The site on base plate wedge protein 53 from Microbulbifer poses an awkward chemical problem: it mixes aspartates and glutamates with exposed aliphatic and aromatic side chains, spread over strands, helices and loops. A binder has to cover the greasy parts without paying too much to strip water from the charges beside them.

Target sequence: MDEDFAPRESDLSQTYREGDVTVQIDIYEDGEGGWLLEIVDENNNSTVWEDSFDTEQEALDEALDALREEGIAAFVGPVQEADEHW

Starting nanobody (VHH) sequence: ELQLVESGGGLVQAGGSLTVSCAASGSGFALYTMGWSRQAPGKERELVAEITIRGTTNYADTVKGRFTISRDNAKNTLYLQMNSLKPEDTAMYYCAARKRSYRYSEDTAYWGQGTQVTVSG

This is the structural model for those sequences.
């Protein structure tokens, strides 16, 4: 089905949990044969890796390494709803 | 760096519609979360709508169902379609872009100069 041109999301994308906190590891095609990596918290705060990965497994490995090294709290931010500025 | 220029503001009667646009210049537009904020006289700036890198949208409760944010990464342009306008929507509307990059020492955010939307009853 060739329904749209949105980047295809990797099956390796997953929820990561530490204690009561969760984030999403989002891995999707960059359109040039590589893979982009984001970590998104429950409030839609996004941390993006600016360089693509050659494989989806390398992106996942990097996400897990970053979460272990920095701790999940490093990727969590405030609510981004209508009553606040950026 | 990203530079943002809004356009399309103007005077419209209550119940009417208006589209504002934000043209971005620079590099990396596709890696930014984009958004519209507004500020009415005597009030604090408030987030109106945002759209993430992957296209997920979020809206202020006061505009849900009436406003639609969209982006065209090929044209480096952000849009806000405003329907069923009310006098309370009168404000300066600002385009904003933000990116939080892993292992950079600071978050990156850019703002446009704004476009005025005035809704008369």
């Amino acid at each position: 089905m060739d329904e749209d041109f949105a980047p295809r999301e990797s099956d390796l994308s997953q929820t990561y949990r530490e204690g009561d906190v969760t984030v999403q590891i989002d891995i999707y095609e960059d359109g040039e044969g590589g893979w982009l990596l984001e970590i998104v918290d429950e409030n839609n705060n996004s941390t993006v890796w600016e360089d693509s990965f050659d494989t989806e497994q390398e992106a996942l490995d990097e996400a897990l390494d970053a979460l272990r090294e920095e701790g999940i709290a490093a990727f969590v931010g405030p609510v981004q709803e209508a009553d606040e500025h950026w | 760096e990203l530079q943002l220029v809004e356009s399309g503001g103007g005077l419209v009667q209550a119940g009417g519609s208006l589209t504002v646009s934000c043209a971005a210049s620079g590099s990396g537009f596709a890696l930014y979360t984009m958004g519209w904020s507004r500020q009415a006289p005597g009030k604090e700036r408030e987030l109106v709508a945002e759209i993430t890198i992957r296209g997920t949208t979020n809206y202020a409760d006061t505009v849900k169902g009436r406003f639609t944010i969209s982006r065209d990464n090929a044209k480096n342009t952000l849009y806000l379609q405003m329907n069923s306008l009310k006098p309370e929507d009168t404000a300066m509307y600002y385009c904003a872009a933000r990116k939080r990059s892993y292992r950079y020492s600071e978050d990156t955010a850019y703002w446009g100069q704004g476009t005025q939307v005035t809704v008369s009853g």

Residues are numbered sequentially along each chain, not by an antibody scheme. Every structure and outcome here is computed, and none comes from a binding measurement. Each mutant is built on, and compared with, the best design so far, which I call the reference.

## Mutant 1: position 58

Asn58→Glu comes out level with the reference in the prediction. This CDR2 asparagine has no steady contact, and the glutamate only grazes target Asn44. Binder Glu50 picks up packing against target Trp86, with no evident benefit, so the starting design remains the reference.

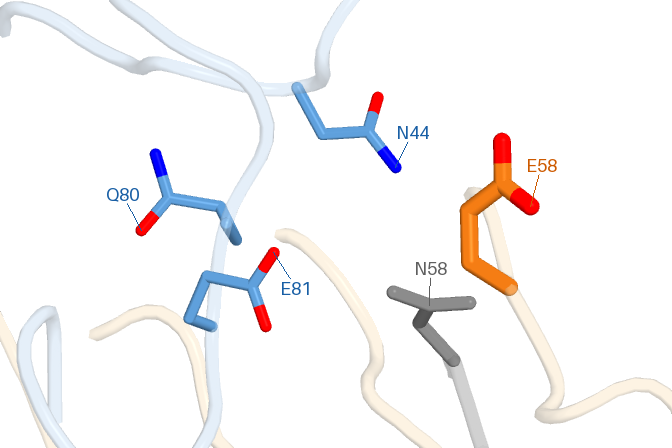
Asn58→Glu, with the old side chain in gray, the new one in orange, and target Asn44, Gln80 and Glu81 in blue. In every panel, a dashed line is a polar contact in that particular model; some don't hold up in repeat predictions, and the text doesn't count them.

## Mutant 2: positions 99 and 102

With Lys99→Gly + Tyr102→Ile, the modelled interaction gets much weaker. Both residues sit in CDR3. Lys99 packs against target Val48 and forms a salt bridge with target Glu50. Tyr102 lies against target Thr47, Trp49, Ala66, Glu70 and Phe75, hydrogen-bonds to Glu70, and pairs its backbone with that of Val48. The mutant cannot be placed reliably on the target, and either loss could be responsible.

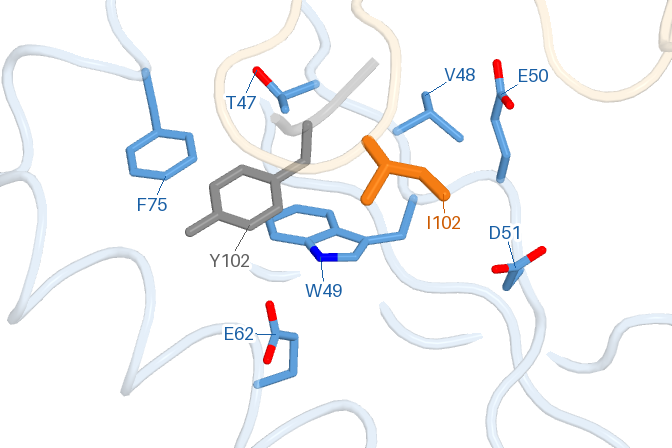
Tyr102→Ile, with target residues including Thr47, Val48, Trp49 and Phe75.

## Mutant 3: position 109

Ala109→Glu scores above the reference and is carried forward. Neither side chain has a lasting contact with the target from this CDR3 position, so the contacts do not explain the gain.

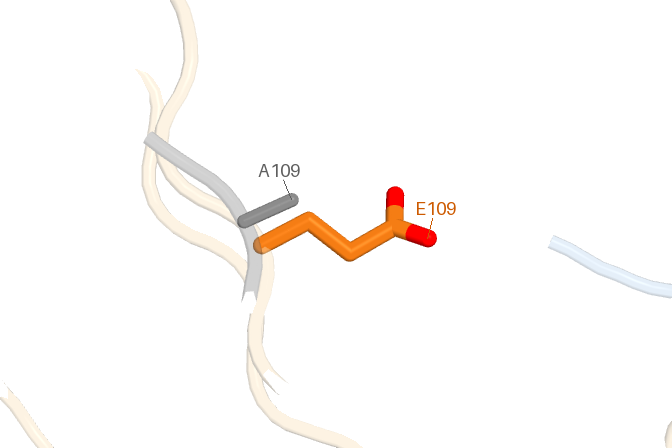
Ala109→Glu, with no target residue near enough to draw.

## Mutant 4: positions 54 and 100

Arg54→Asp + Arg100→Asn falls far behind in the prediction, leaving no convincing complex. In the reference, Arg54 in CDR2 forms salt bridges with target Glu9 and Asp26 and rests on Tyr28. Arg100 in CDR3 hydrogen-bonds to the backbone of target Val48 and Ala74. An aspartate facing those carboxylates would probably be repelled, although the pairing hides each mutation's share.

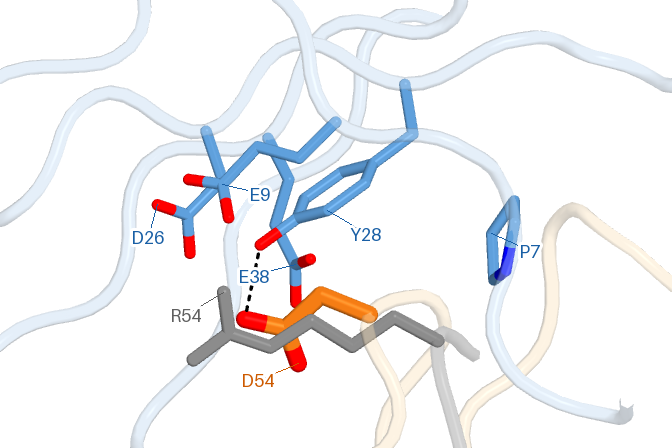
Arg54→Asp beside target Pro7, Glu9, Asp26, Tyr28 and Glu38.

## Mutant 5: positions 97 and 101

The CDR3 pair Ala97→Gly + Ser101→Arg scores far below the reference. Ala97 only brushes target Trp86, while Ser101 sits against target Glu50 and hydrogen-bonds to it. No dependable binding geometry emerges for the mutant. Arginine may be too bulky here despite its complementary charge, or glycine may loosen the base of the loop.

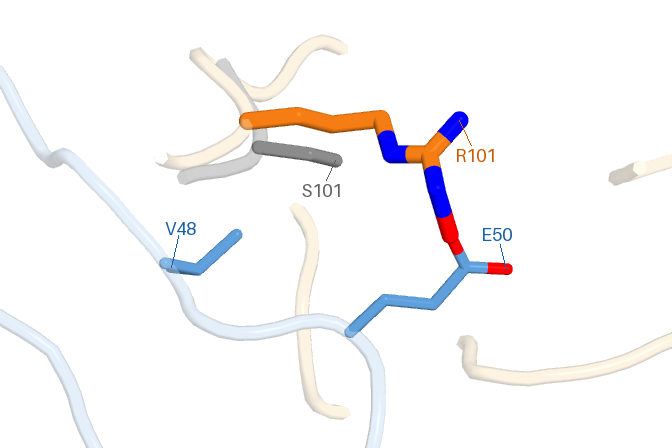
Ser101→Arg next to target Val48 and Glu50.

## Mutant 6: position 102

Tyr102→Ile alone makes the modelled interaction much weaker, and the nanobody has no well-defined position on the target. This mutation is thus damaging even with Lys99 intact. A short, branched side chain probably cannot span the gap from target Trp49 to the helical Ala66, Glu70 and Phe75, and it has no polar group to offer Glu70.

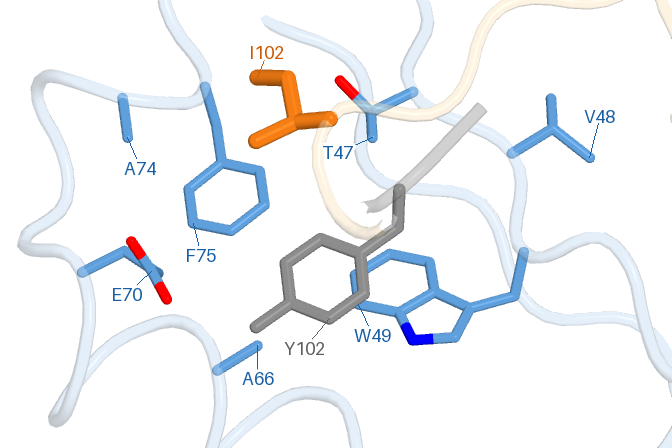
Tyr102→Ile among target residues including Trp49, Ala66, Glu70 and Phe75.

## Mutant 7: positions 50 and 98

Glu50→Asp + Arg98→Tyr in the binder comes out behind in the prediction. Both original residues engage target Trp86, Glu50 (CDR2) by a hydrogen bond and Arg98 (CDR3) by packing. The shorter aspartate bonds to target Asn44 instead, and the tyrosine finds no stable partner. Binder Thr56 and Asn58 also reach Asn44, which apparently does not make up for the lost tryptophan contacts.

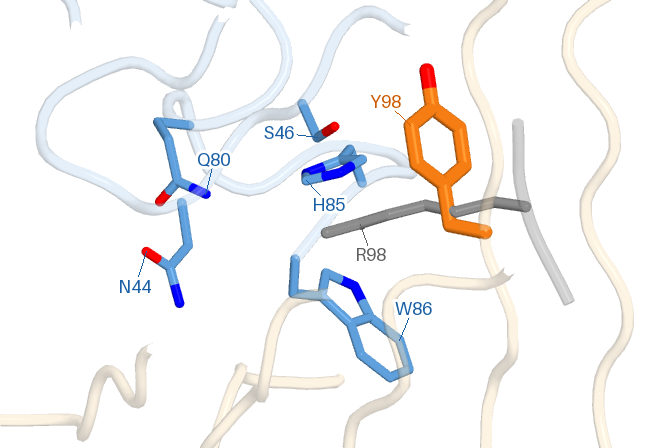
Arg98→Tyr with target Asn44, Ser46, Gln80, His85 and Trp86.

## Mutant 8: positions 33 and 104

With Thr33→Ile + Tyr104→Asp, the modelled interaction gets stronger, and this becomes the reference. In CDR1, Thr33 only skims target Trp86, whereas the larger, nonpolar isoleucine packs against it. In CDR3, Asp104 gives up the tyrosine's packing on target Glu50 and puts a like charge near it. Framework Arg71 also loses touch with target Phe5. Isoleucine looks the likelier source of the gain, but this pair cannot establish that.

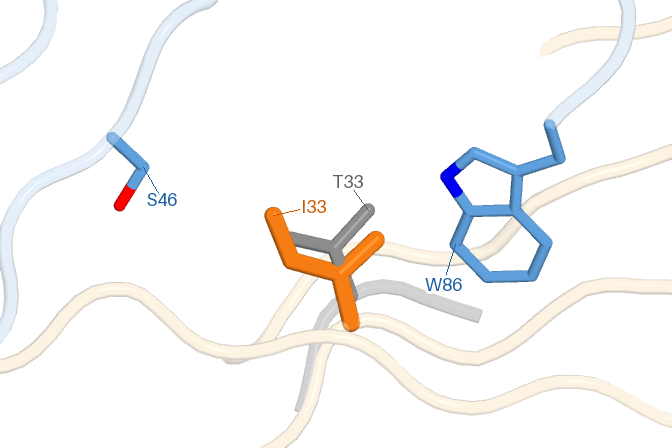
Thr33→Ile beside target Ser46 and Trp86.

## Mutant 9: positions 102 and 109

Tyr102→Leu + Glu109→Trp scores far below the reference and yields no trustworthy arrangement of the chains. Glu109 has only a glancing contact with target Trp86, so suspicion falls on the loss of the well-embedded tyrosine. Leucine, like isoleucine, lacks both ring and hydroxyl, though the bulky new tryptophan could also contribute.

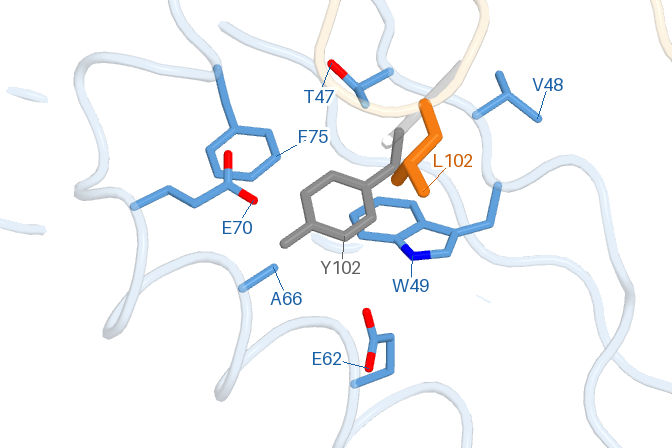
Tyr102→Leu, with target residues including Trp49, Ala66, Glu70 and Phe75.

## Mutant 10: positions 35 and 102

Gly35→Gln + Tyr102→His finishes behind in the prediction. Histidine keeps the backbone pairing with target Val48, packs against Trp49, Glu70 and Phe75, and hydrogen-bonds to Trp49 and Glu70, but loses the packing on Thr47 and Ala66. A polar ring seems to be a partial substitute for tyrosine.

In CDR1, Gln35 loses the glycine's faint contact with target Trp86, and binder Ala96 comes off that residue too. New packing by binder Arg100 on target Thr47, and by binder Asp107 on target Val79, does not close the gap.

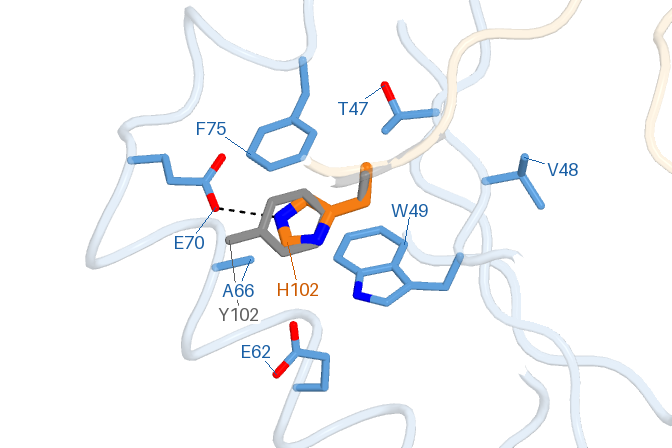
Tyr102→His, with target residues including Val48, Trp49, Glu70 and Phe75.

## Mutant 11: positions 34 and 53

Met34→Leu + Ile53→Arg comes out ahead in the prediction, and both mutations are kept. Ile53 in CDR2 lies against target Tyr28, Glu38 and Val48, pressing a hydrocarbon onto a carboxylate. Arginine retains the packing on Tyr28 and Val48 while adding a salt bridge to Glu38 and a hydrogen bond to Ser46. Its long stem and charged tip suit this mixed patch of strands.

Binder Arg54 also gains packing on target Asp26, and framework Arg71 and Asn73 settle against target Phe5. Residue 34 in CDR1 hardly meets target Trp86 in either form, so arginine is the more plausible contributor.

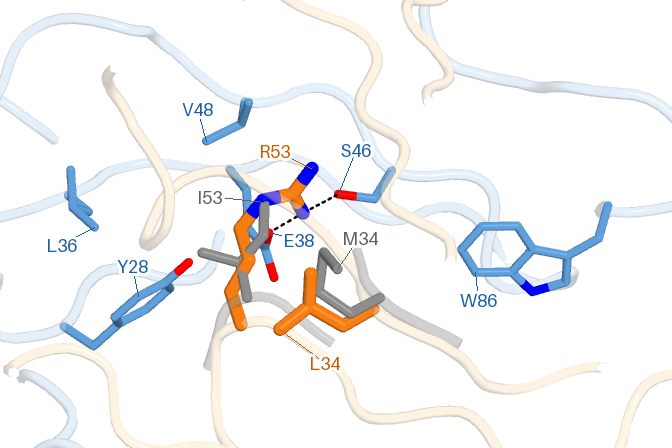
Met34→Leu + Ile53→Arg with target Tyr28, Leu36, Glu38, Ser46, Val48 and Trp86.

## Mutant 12: position 53

Arg53→Tyr weakens the modelled interaction sharply, and no credible complex is found. Tyrosine could in principle pack against target Tyr28 and Val48, but it cannot replace the salt bridge to Glu38, and its rigid ring may fit poorly where arginine can bend.

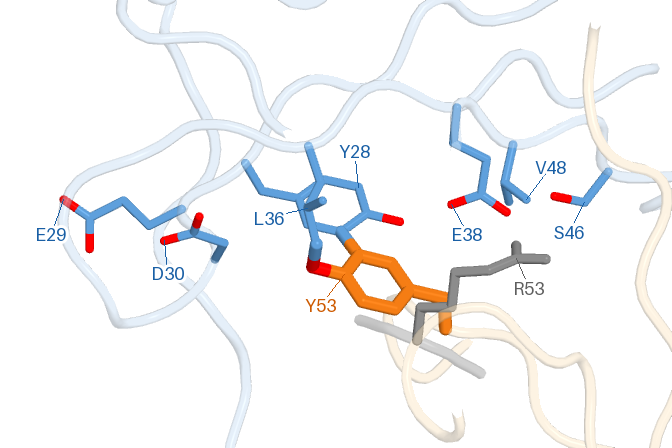
Arg53→Tyr among target residues including Tyr28, Glu38, Ser46 and Val48.

## Mutant 13: position 33

Ile33→Thr, a return to the starting residue, scores far below the reference. In this background either side chain only lightly touches target Ser46 and Trp86, so direct contacts explain little. However, binder Arg53 loses its packing on target Tyr28 and its hydrogen bond to Ser46, and binder Arg71 leaves target Phe5. Isoleucine therefore matters in its own right, perhaps by positioning the neighbouring CDR2.

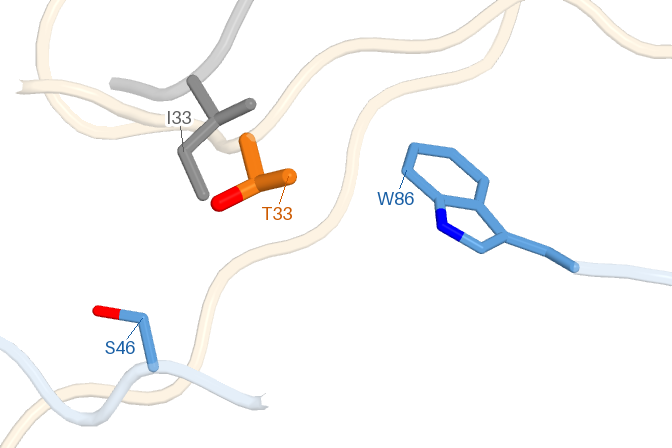
Ile33→Thr beside target Ser46 and Trp86.

## Mutant 14: positions 53 and 54

Arg53→His + Arg54→Phe ends up far behind in the prediction. His53 packs against target Tyr28 and Glu38 and hydrogen-bonds to the latter, while Phe54 still covers target Glu9, Asp26 and Tyr28. The salt bridges are gone, however, as are residue 53's contacts with Ser46 and Val48. Covering these acids without balancing their charge is probably costly.

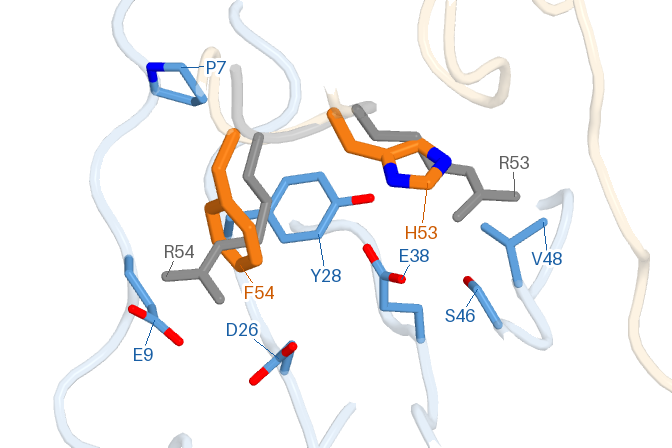
Arg53→His + Arg54→Phe, with target residues including Glu9, Asp26, Tyr28 and Glu38.

## Mutant 15: positions 98 and 102

With Arg98→His + Tyr102→Ile, the modelled interaction is much weaker. His98 keeps the packing on target Trp86, but Ile102 pairs its backbone with target Ser46 instead of Val48 and packs only against Asn45 and Phe75. Binder Leu31 now meets target Leu36. This shift suggests that the tyrosine helps hold CDR3 in register along the strand.

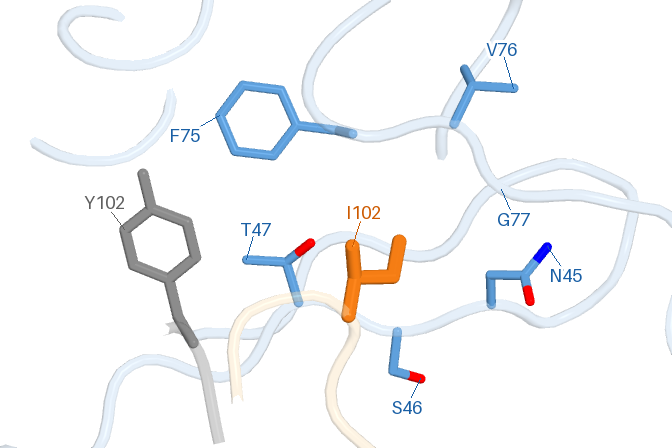
Tyr102→Ile, with the old binder laid onto the new pose, near target residues including Asn45, Ser46 and Phe75.

## Mutant 16: position 100

Arg100→Leu drops far below the reference, with no reliable placement on the target. Arg100 packs against target Thr47 and pairs its backbone with Val48. Leucine could seemingly do both, so these contacts do not account for the loss. Arginine may help shape the loop or offset the target's overall negative charge.

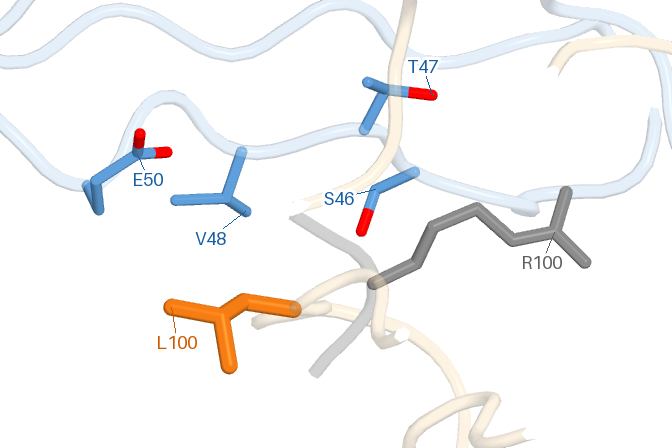
Arg100→Leu with target Ser46, Thr47, Val48 and Glu50.

## Mutant 17: positions 98 and 100

Arg98→Lys + Arg100→Gly comes out far behind in the prediction. Lysine still lies on target Trp86, and glycine keeps the backbone bond to target Val48 but loses the packing on Thr47. Elsewhere, binder Arg54 stops packing on target Asp26, and binder Asn73 leaves target Phe5. The missing side chain at 100 is the likelier cause, although lysine is not tested alone.

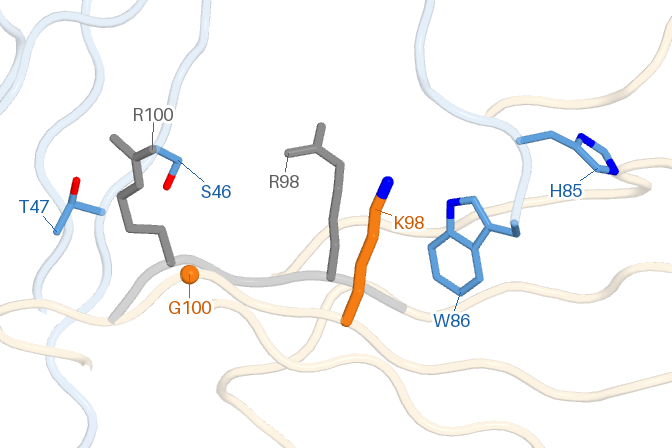
Arg98→Lys + Arg100→Gly with target Ser46, Thr47, His85 and Trp86.

## The resulting design

The best of the series is mutant 11, which carries Thr33→Ile + Met34→Leu + Ile53→Arg + Tyr104→Asp + Ala109→Glu. It scores far above the starting nanobody, and its interface is predicted with moderate confidence.

Final sequence: ELQLVESGGGLVQAGGSLTVSCAASGSGFALYILGWSRQAPGKERELVAEITRRGTTNYADTVKGRFTISRDNAKNTLYLQMNSLKPEDTAMYYCAARKRSYRDSEDTEYWGQGTQVTVSG

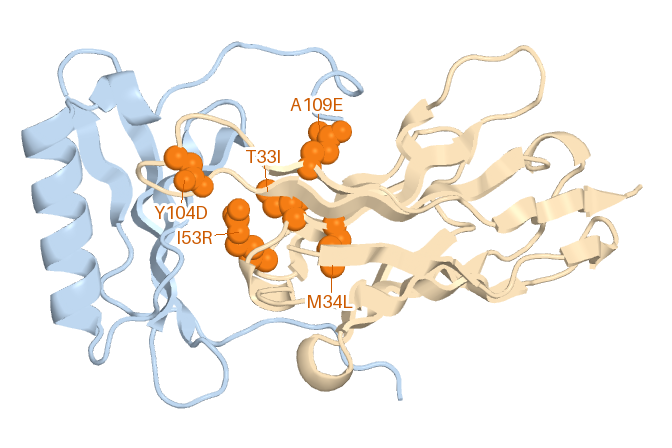
The final complex, with the target in pale blue, the binder in pale orange, and side chains that differ from the start as orange spheres.

## What this target wants

In CDR2, the predictions favor arginine at both 53 and 54, reaching target Glu38, Glu9 and Asp26 while packing against Tyr28. Isoleucine is preferred to threonine at binder position 33, possibly as support for this arrangement.

In CDR3, they favor Arg100 and Tyr102 pairing their backbones with target Val48, with the tyrosine set among Trp49, Ala66, Glu70 and Phe75. Binder Lys99 and Ser101 engage target Glu50, and Arg103 forms salt bridges with target Glu69 and Glu70, though none of these is tested alone. Target Trp86 is held by packing from binder Leu47, Ala96, Arg98 and Trp111 and a hydrogen bond from binder Glu50.

On these predictions, avoid aliphatic residues at 102, replacing the arginines at 53, 54 or 100, and giving up contacts around target Trp86. Adding positive charge indiscriminately is not favored either: the mutant with arginine at 101 falls far behind, while glutamate at 109 comes out ahead. Charge appears most useful where the side chain also fits the surface beneath it.